User: A phenylalanine sits in a loop at this site on the target, a GLPGLI family protein from Chryseobacterium, and a 93-residue minibinder is modelled against it.

Target: MSNNIIYMISKHKVFVISFFTSISIYAQKTNEYRFLAKGQYDSKIYEKLERKDGNKVYLWHKIEETMENNPGIAFTEFHVQINCNTKMSILKSSVTHWRDGTVQKFDDPFNKEVPITDLNSFLGVSYVNHCVK

Starting binder: MDIKKDVLFFLYTIIKFINSAFGIEKDNEKYKKLEDLVDEISKKDSDFDDLIEYVEKFADILEDFLENEDEDQKDYYIDQVKAFLEKLKKKKK

Structure prediction before any mutation:
């Protein structure tokens, strides 16, 4: 043993291998929502991969609201296009389901590309998962 | 239809997409102002003029939230809120 730094890195390798095993059973199927993250007041964010078309990834984000965070809205779905080459996104549409059963739709609300600047955001995580990995 | 519900739908859509697009920290004061405003709208009995004033206030807070972002980011959100506001003003009763 000629380097203590190497030993310390080696000890952490075992820990990292355990995490990779957990991640590897986490396979995404198209058109099925999978849990992505937890938001404020235990709201839940899901991602559903729709398709990949060349450099463009089409997916849905679903935000399930708790009564504490939003007593009127049950969930909202965002249809998003991510351009893997330009690192830009477009909100294609949104659908809001009210707890009273009303459904409202917003088609092509922004009609512009916007940069994905924060890789820790939900869009950023989706970009990394589908464009980088 | 229910104009208040349409306003809440629009503003909520903006807020939730911002939450999705930016890594919003737990204590982001400007983002919380946006959420608090929409929550206030949801809890109050508001007439049409009140709703217009709320959307105008939302636009002001949103401009402040985005002040350090580049012009494309600002235009992406602000143009939509201003277009909605103009639509709302044309719908007088």
């Amino acid at each position: 043993m000629s380097n203590n730094i190497i030993y310390m890195i080696s000890k952490h390798k075992v820990f990292v291998i355990s995490f990779f095993t957990s991640i590897s059973i986490y396979a995404q199927k198209t058109n099925e929502y999978r849990f992505l993250a937890k938001g404020q007041y235990d709201s839940k964010i899901y991602e559903k991969l729709e398709r990949k078309d060349g450099n463009k990834v089409y997916l849905w984000h679903k935000i399930e609201e708790t009564m504490e965070n939003n007593p009127g809205i049950a969930f909202t779905e965002f249809h998003v296009q991510i351009n893997c080459n330009t690192k830009m996104s477009i909100l294609k549409s949104s659908v809001t389901h009210w707890r009273d059963g009303t459904v409202q739709k917003f088609d092509d609300p922004f009609n512009k590309e916007v940069p994905i600047t924060d890789l820790n955001s939900f869009l950023g995580v989706s970009y990394v998962n589908h464009c980088v990995k | 239809m229910d104009i208040k519900k349409d306003v809440l739908f629009f503003l909520y859509t903006i807020i939730k997409f911002i939450n999705s697009a930016f890594g919003i920290e737990k204590d982001n004061e400007k983002y919380k102002k946006l959420e608090d405003l929409v929550d206030e709208i949801s809890k109050k009995d508001s007439d049409f003029d009140d709703l217009i004033e709320y959307v105008e206030k939302f636009a002001d807070i949103l401009e402040d939230f985005l002040e350090n972002e580049d012009e494309d980011q600002k235009d992406y959100y602000i143009d939509q809120v201003k277009a909605f506001l103009e639509k709302l003003k044309k719908k007088k009763k």

How do they meet?

Reply: That residue is target Phe110, touched by binder Ile14 and Phe17 in helix 1 and Tyr76 and Gln80 in helix 4. Helix 1 also lies across the target's strands. However plausible, all structures and binding effects here are computed, not measured.

User: Determine whether binding rises after mutating binder Lys5 to Glu.

Reply: No, predicted binding falls sharply. In helix 1, Lys5 rests against target Trp98, hydrogen-bonds to Thr102 and forms a salt bridge with Asp100. The mutant cannot be placed reliably, but repulsion between glutamate and Asp100 is a likely cause. The starting design remains the parent sequence.

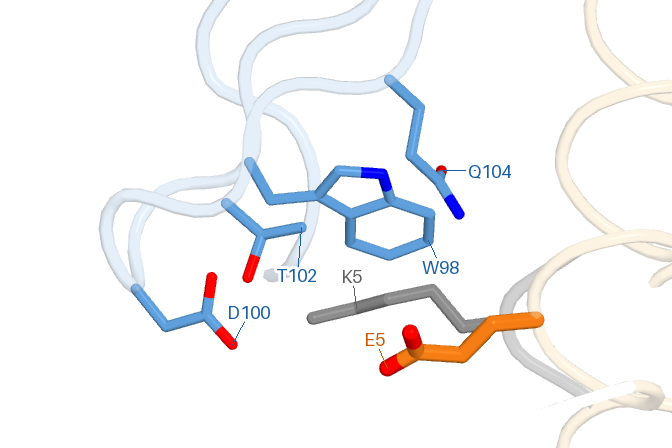
Binder Lys5 to Glu, with the old side chain gray, the new one orange, and target Trp98, Asp100 and Thr102 blue. Dashes in these pictures mark polar contacts in a single prediction; the text follows the consensus of the predictions, so the two can differ.

User: Should I expect binder Phe9 to Ala with Phe10 to Leu to boost binding?

Reply: No, expect little change. Ala9 still reaches target Thr96, Gln104 and Phe106, losing Lys105, and Leu10 still meets Phe106. These smaller helix 1 side chains seem to cover enough of the strands. Neither mutation is kept.

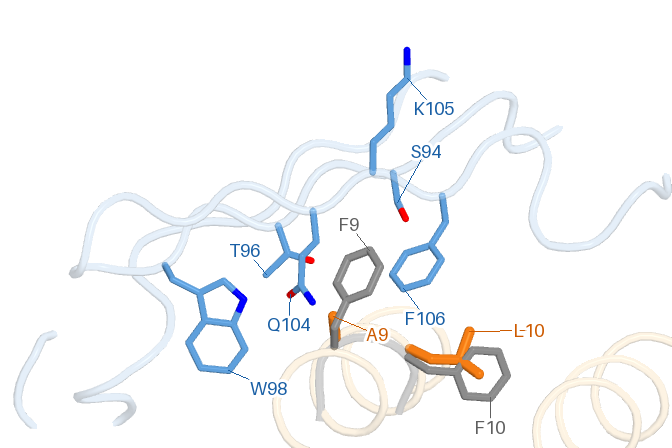
Binder Phe9 to Ala and Phe10 to Leu, with target Thr96, Gln104 and Phe106.

User: How would you characterise the impact of binder Ile14 to Trp with Phe17 to Val on the bound state?

Reply: The modelled bound state is greatly destabilised. In the parent sequence both residues touch target Phe110, and Phe17 also nestles among Phe78, Leu91 and Leu123. No trustworthy arrangement emerges for the mutant. Tryptophan may crowd this hydrophobic patch, or valine may underfill it; their effects cannot be separated. Both are dropped.

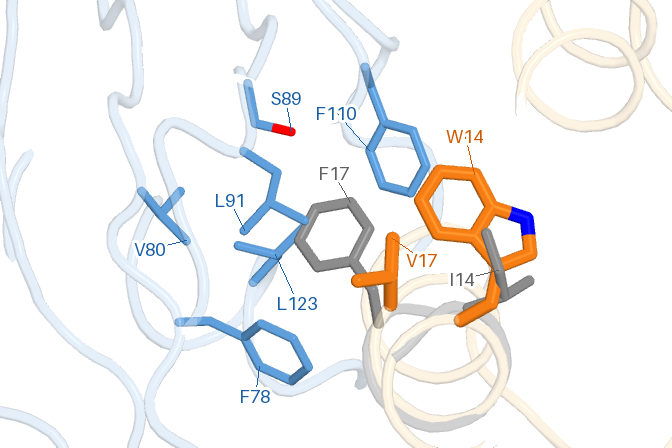
Binder Ile14 to Trp and Phe17 to Val, laid onto the earlier design's pose, with target Phe78, Leu91 and Phe110.

User: Determine whether binding rises after binder Gln80 to Leu.

Reply: Yes, predicted binding rises greatly. Gln80 lies against target Phe110, and leucine keeps that contact while adding Pro109. A nonpolar side chain probably suits these rings better than an amide does. Nearby, binder Tyr76 gains a hydrogen bond to target Asp108, although binder Tyr12 loses its bond to target Glu65. This mutant becomes the parent sequence.

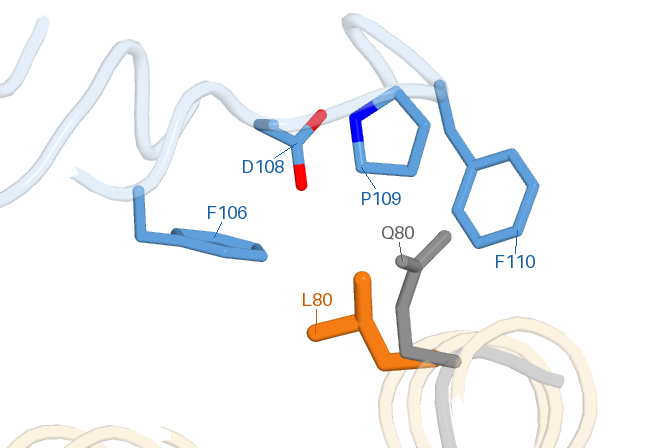
Binder Gln80 to Leu, with target Asp108, Pro109 and Phe110.

User: Should I expect binder Asp72 to Asn to boost binding?

Reply: No, expect much the same binding. In helix 4, Asp72 hydrogen-bonds through its backbone to target Lys112, whereas asparagine only grazes Lys112 and Pro115. Neither that bond nor the charge appears decisive. Asp72 stays.

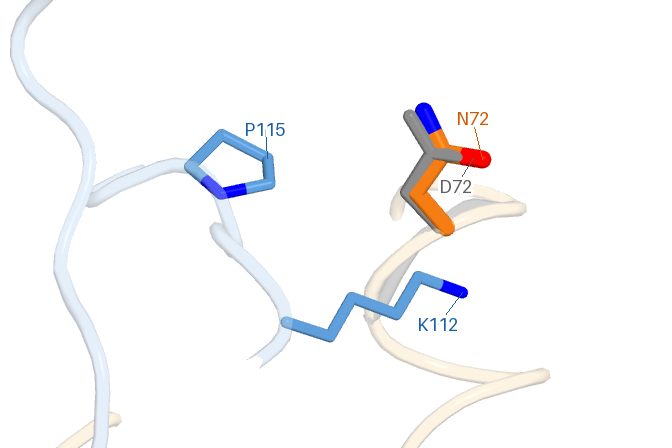
Binder Asp72 to Asn, with target Lys112 and Pro115.

User: How do binder Phe10 to His and Tyr76 to Leu together affect the bound state?

Reply: It is predicted to be essentially unaltered. His10 still meets target Phe106. Leu76 gives up the hydrogen bond to target Asp108 but stays against Phe110, Lys112 and Val114. Binder Tyr12 regains its bond to target Glu65, which may offset losses. The parent sequence stands.

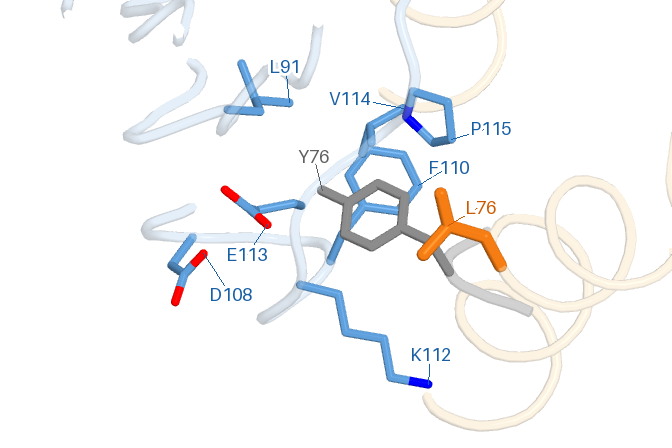
Binder Tyr76 to Leu, with target Asp108, Phe110, Lys112 and Val114.

User: Determine whether binding rises after binder Glu25 to Tyr.

Reply: No, predicted binding stays flat. This loop residue brushes target Gln40, and tyrosine adds only a glancing contact with Phe122, probably burying too little of its ring to matter. Glu25 is retained.

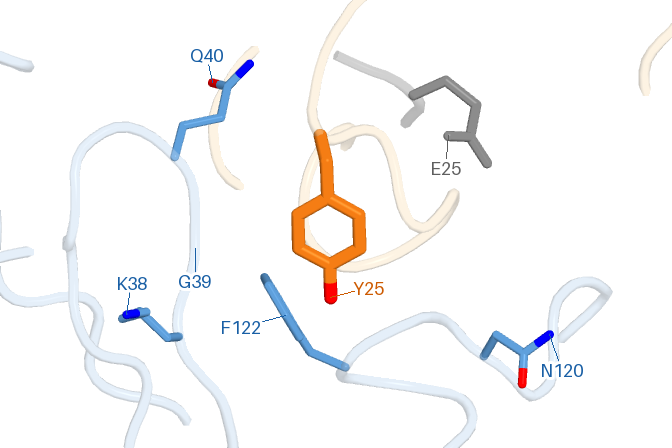
Binder Glu25 to Tyr, with the old binder laid onto the new pose beside target Gln40 and Phe122.

User: Should I expect binder Ser20 to Leu with Ala83 to Phe to boost binding?

Reply: Yes, a boost is predicted. In helix 1, Leu20 keeps serine's backbone hydrogen bonds with target Phe122 and Leu123, loses that to Ser121, and newly reaches His61, Ile63 and Phe78. In helix 4, Ala83 scarcely reaches target Phe110, whereas Phe83 settles against it and Pro109. Both plausibly bury more nonpolar surface, but neither can be credited alone. Both join Leu80 in the parent sequence.

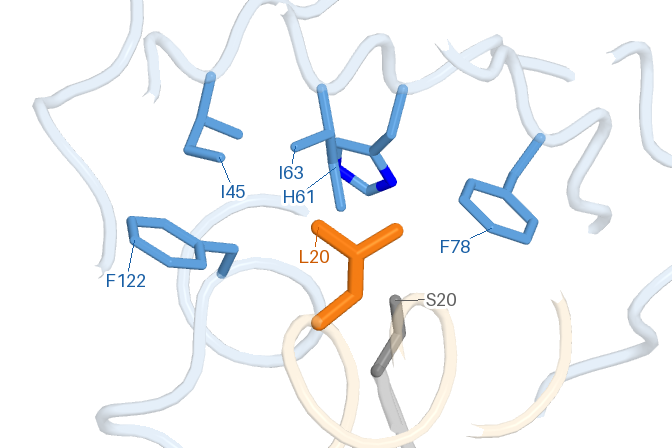
Binder Ser20 to Leu, with target His61, Ile63, Phe78 and Phe122.

User: How would you characterise the impact of binder Leu8 to Val with Lys16 to Arg?

Reply: The computed bound state is about as stable as before. In helix 1, Val8 leans on target Trp98, which Leu8 only skims. Arg16, like lysine, lies along target Ile63 and Phe78 and pairs with Glu65, so the chemistry is conserved. Neither mutation carries forward.

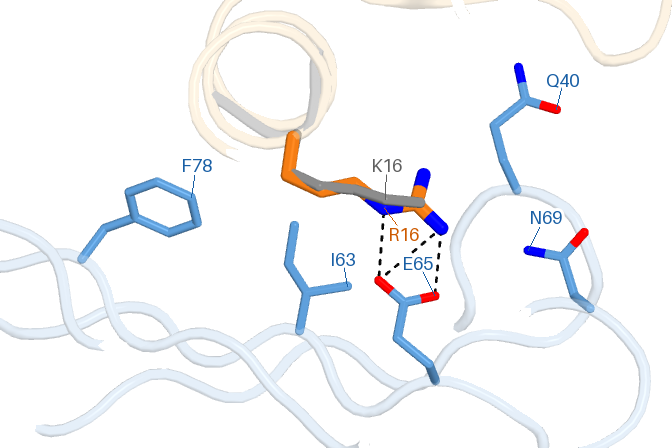
Binder Lys16 to Arg, with target Gln40, Ile63, Glu65 and Phe78.

User: Determine whether binding rises when binder Lys16 to Arg comes with Glu35 to Val.

Reply: No, it stays level in the predictions. Arg16 again preserves the salt bridge. In helix 2, Val35 loses glutamate's hydrogen bond to target Tyr41 but remains against that residue, suggesting the bond is dispensable. The parent sequence is unchanged.

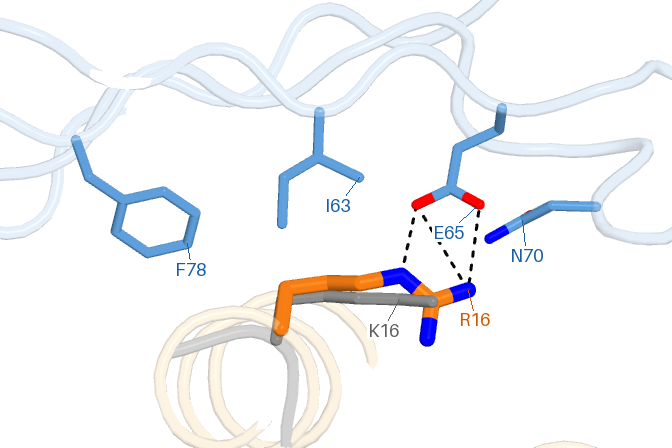
Binder Lys16 to Arg, with target Ile63, Glu65, Asn70 and Phe78.

User: Should I expect binder Phe22 to Ile to boost binding?

Reply: No, expect no real change. Either loop residue makes only faint contact with target Asp118 and Ser121, polar neighbours that presumably offer a hydrophobic side chain little. Phe22 stays.

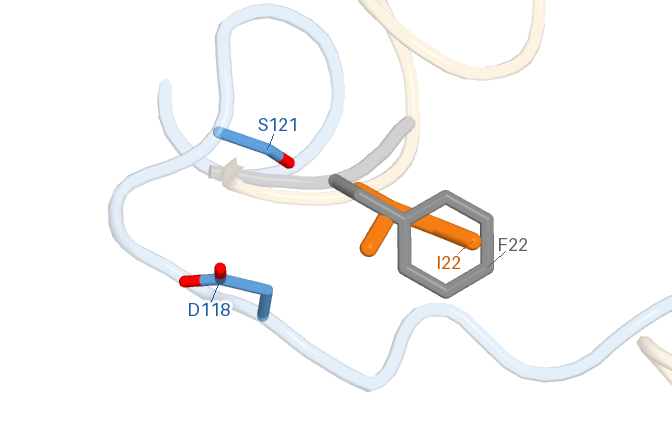
Binder Phe22 to Ile, with target Asp118 and Ser121.

User: What does binder Ile78 to Val do to the bound state?

Reply: The modelled bound state is practically unaltered. Neither side chain at this helix 4 position makes lasting contact with the target, so trimming it probably costs the interface nothing. Ile78 remains.

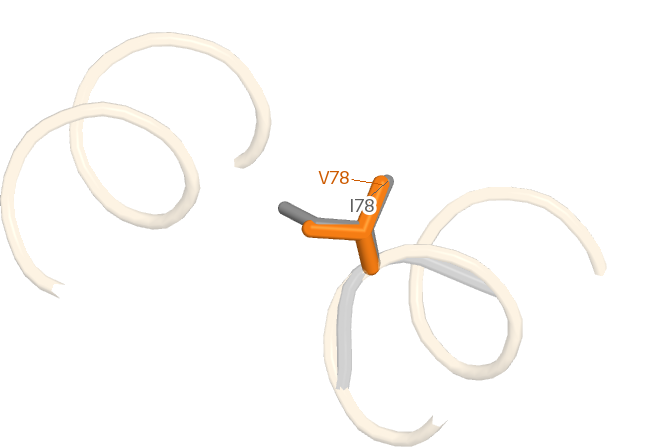
Binder Ile78 to Val, with no target residue close enough to be drawn.

User: Determine whether binding rises after binder Phe17 to Met.

Reply: No, predicted binding holds steady. Methionine meets target Phe78 and Leu91 as phenylalanine does. A long, flexible nonpolar chain can apparently stand in for the ring, though the mutation is not adopted.

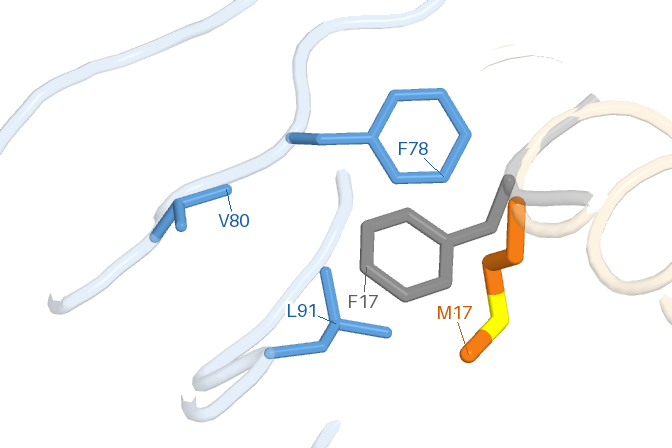
Binder Phe17 to Met, with target Phe78, Val80 and Leu91.

User: Should I expect binder Gln73 to Leu to boost binding?

Reply: No, expect similar binding. In helix 4, Gln73 hydrogen-bonds to target Thr117 and the backbone of Pro115, and touches Val114. Leucine keeps only the Val114 contact. Those bonds may gain little over bonds to water. Gln73 is kept.

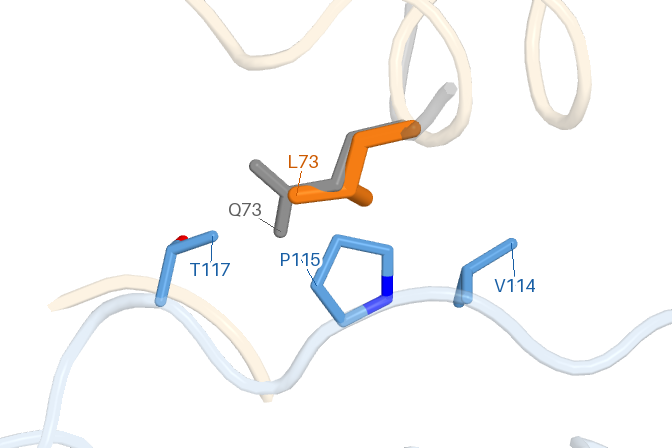
Binder Gln73 to Leu, with target Val114, Pro115 and Thr117.

User: How would you characterise the impact of binder Phe9 to Ala with Gln73 to Leu?

Reply: The bound state is predicted to be about the same. Ala9 retains target Thr96 but loses Gln104, Lys105 and Phe106, while Leu73 rests on target Pro115 without glutamine's hydrogen bonds. Binder Leu8 and Phe10 pick up target Trp98 and Phe106 respectively, perhaps compensating. Neither mutation is adopted.

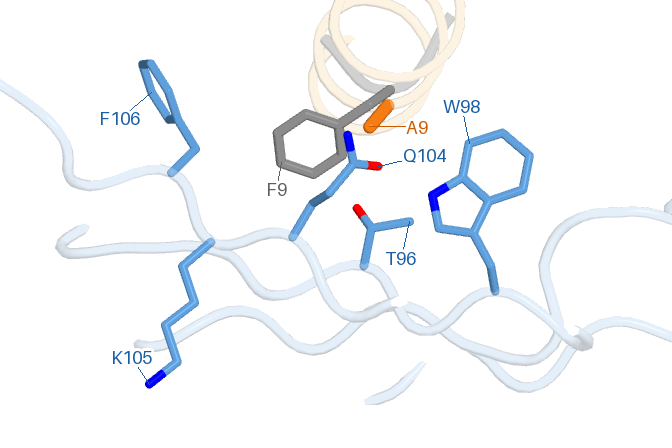
Binder Phe9 to Ala, with target Thr96, Gln104, Lys105 and Phe106.

User: Determine whether binding rises after binder Lys87 to Gln.

Reply: No, computed binding stays flat. Neither residue at this helix 4 position engages the target consistently, so the charge seems unimportant to the interface. Lys87 stays.

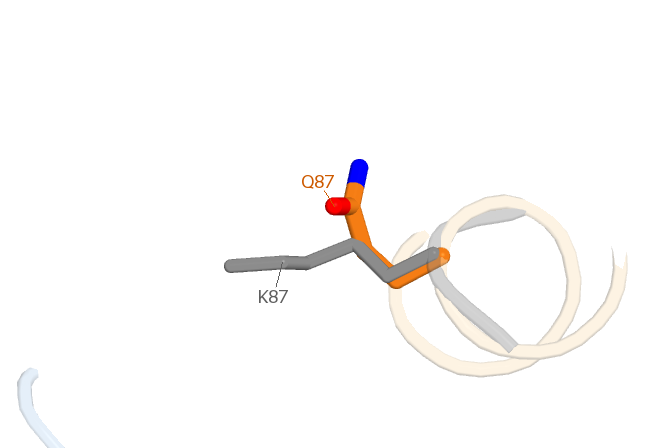
Binder Lys87 to Gln, with no target residue near enough to be drawn.

User: Which design is best overall?

Reply: The one carrying Gln80 to Leu, Ser20 to Leu and Ala83 to Phe, predicted to bind far better than the start, with a confidently modelled interface.

Final binder: MDIKKDVLFFLYTIIKFINLAFGIEKDNEKYKKLEDLVDEISKKDSDFDDLIEYVEKFADILEDFLENEDEDQKDYYIDLVKFFLEKLKKKKK

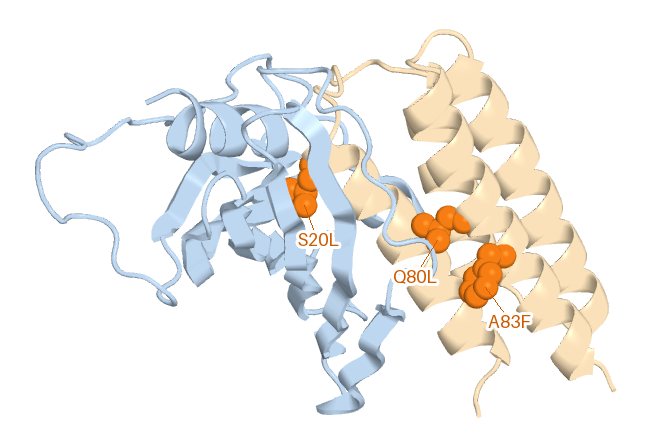
The final complex, with the target pale blue, the binder pale orange and side chains that differ from the start as orange spheres.

User: What does this target want from a binder?

Reply: The predictions favour hydrophobic cover on two patches. At target Pro109 and Phe110, they favour leucine at binder position 80. Around target Phe78, they favour a long nonpolar side chain at binder position 17, either phenylalanine or methionine. Binder Leu20 and Phe83, favoured as a pair, extend the cover on both patches, while the backbone at position 20 bonds with target Phe122 and Leu123.

They also favour keeping binder Lys5 opposite target Asp100, and accept lysine or arginine at binder position 16 opposite target Glu65. Avoid an acid at binder position 5, and the combination of tryptophan at 14 with valine at 17. Binder positions 9, 10, 35, 73 and 76 tolerate the replacements tried, and mutations at or beyond the edge of the interface bring no predicted gain.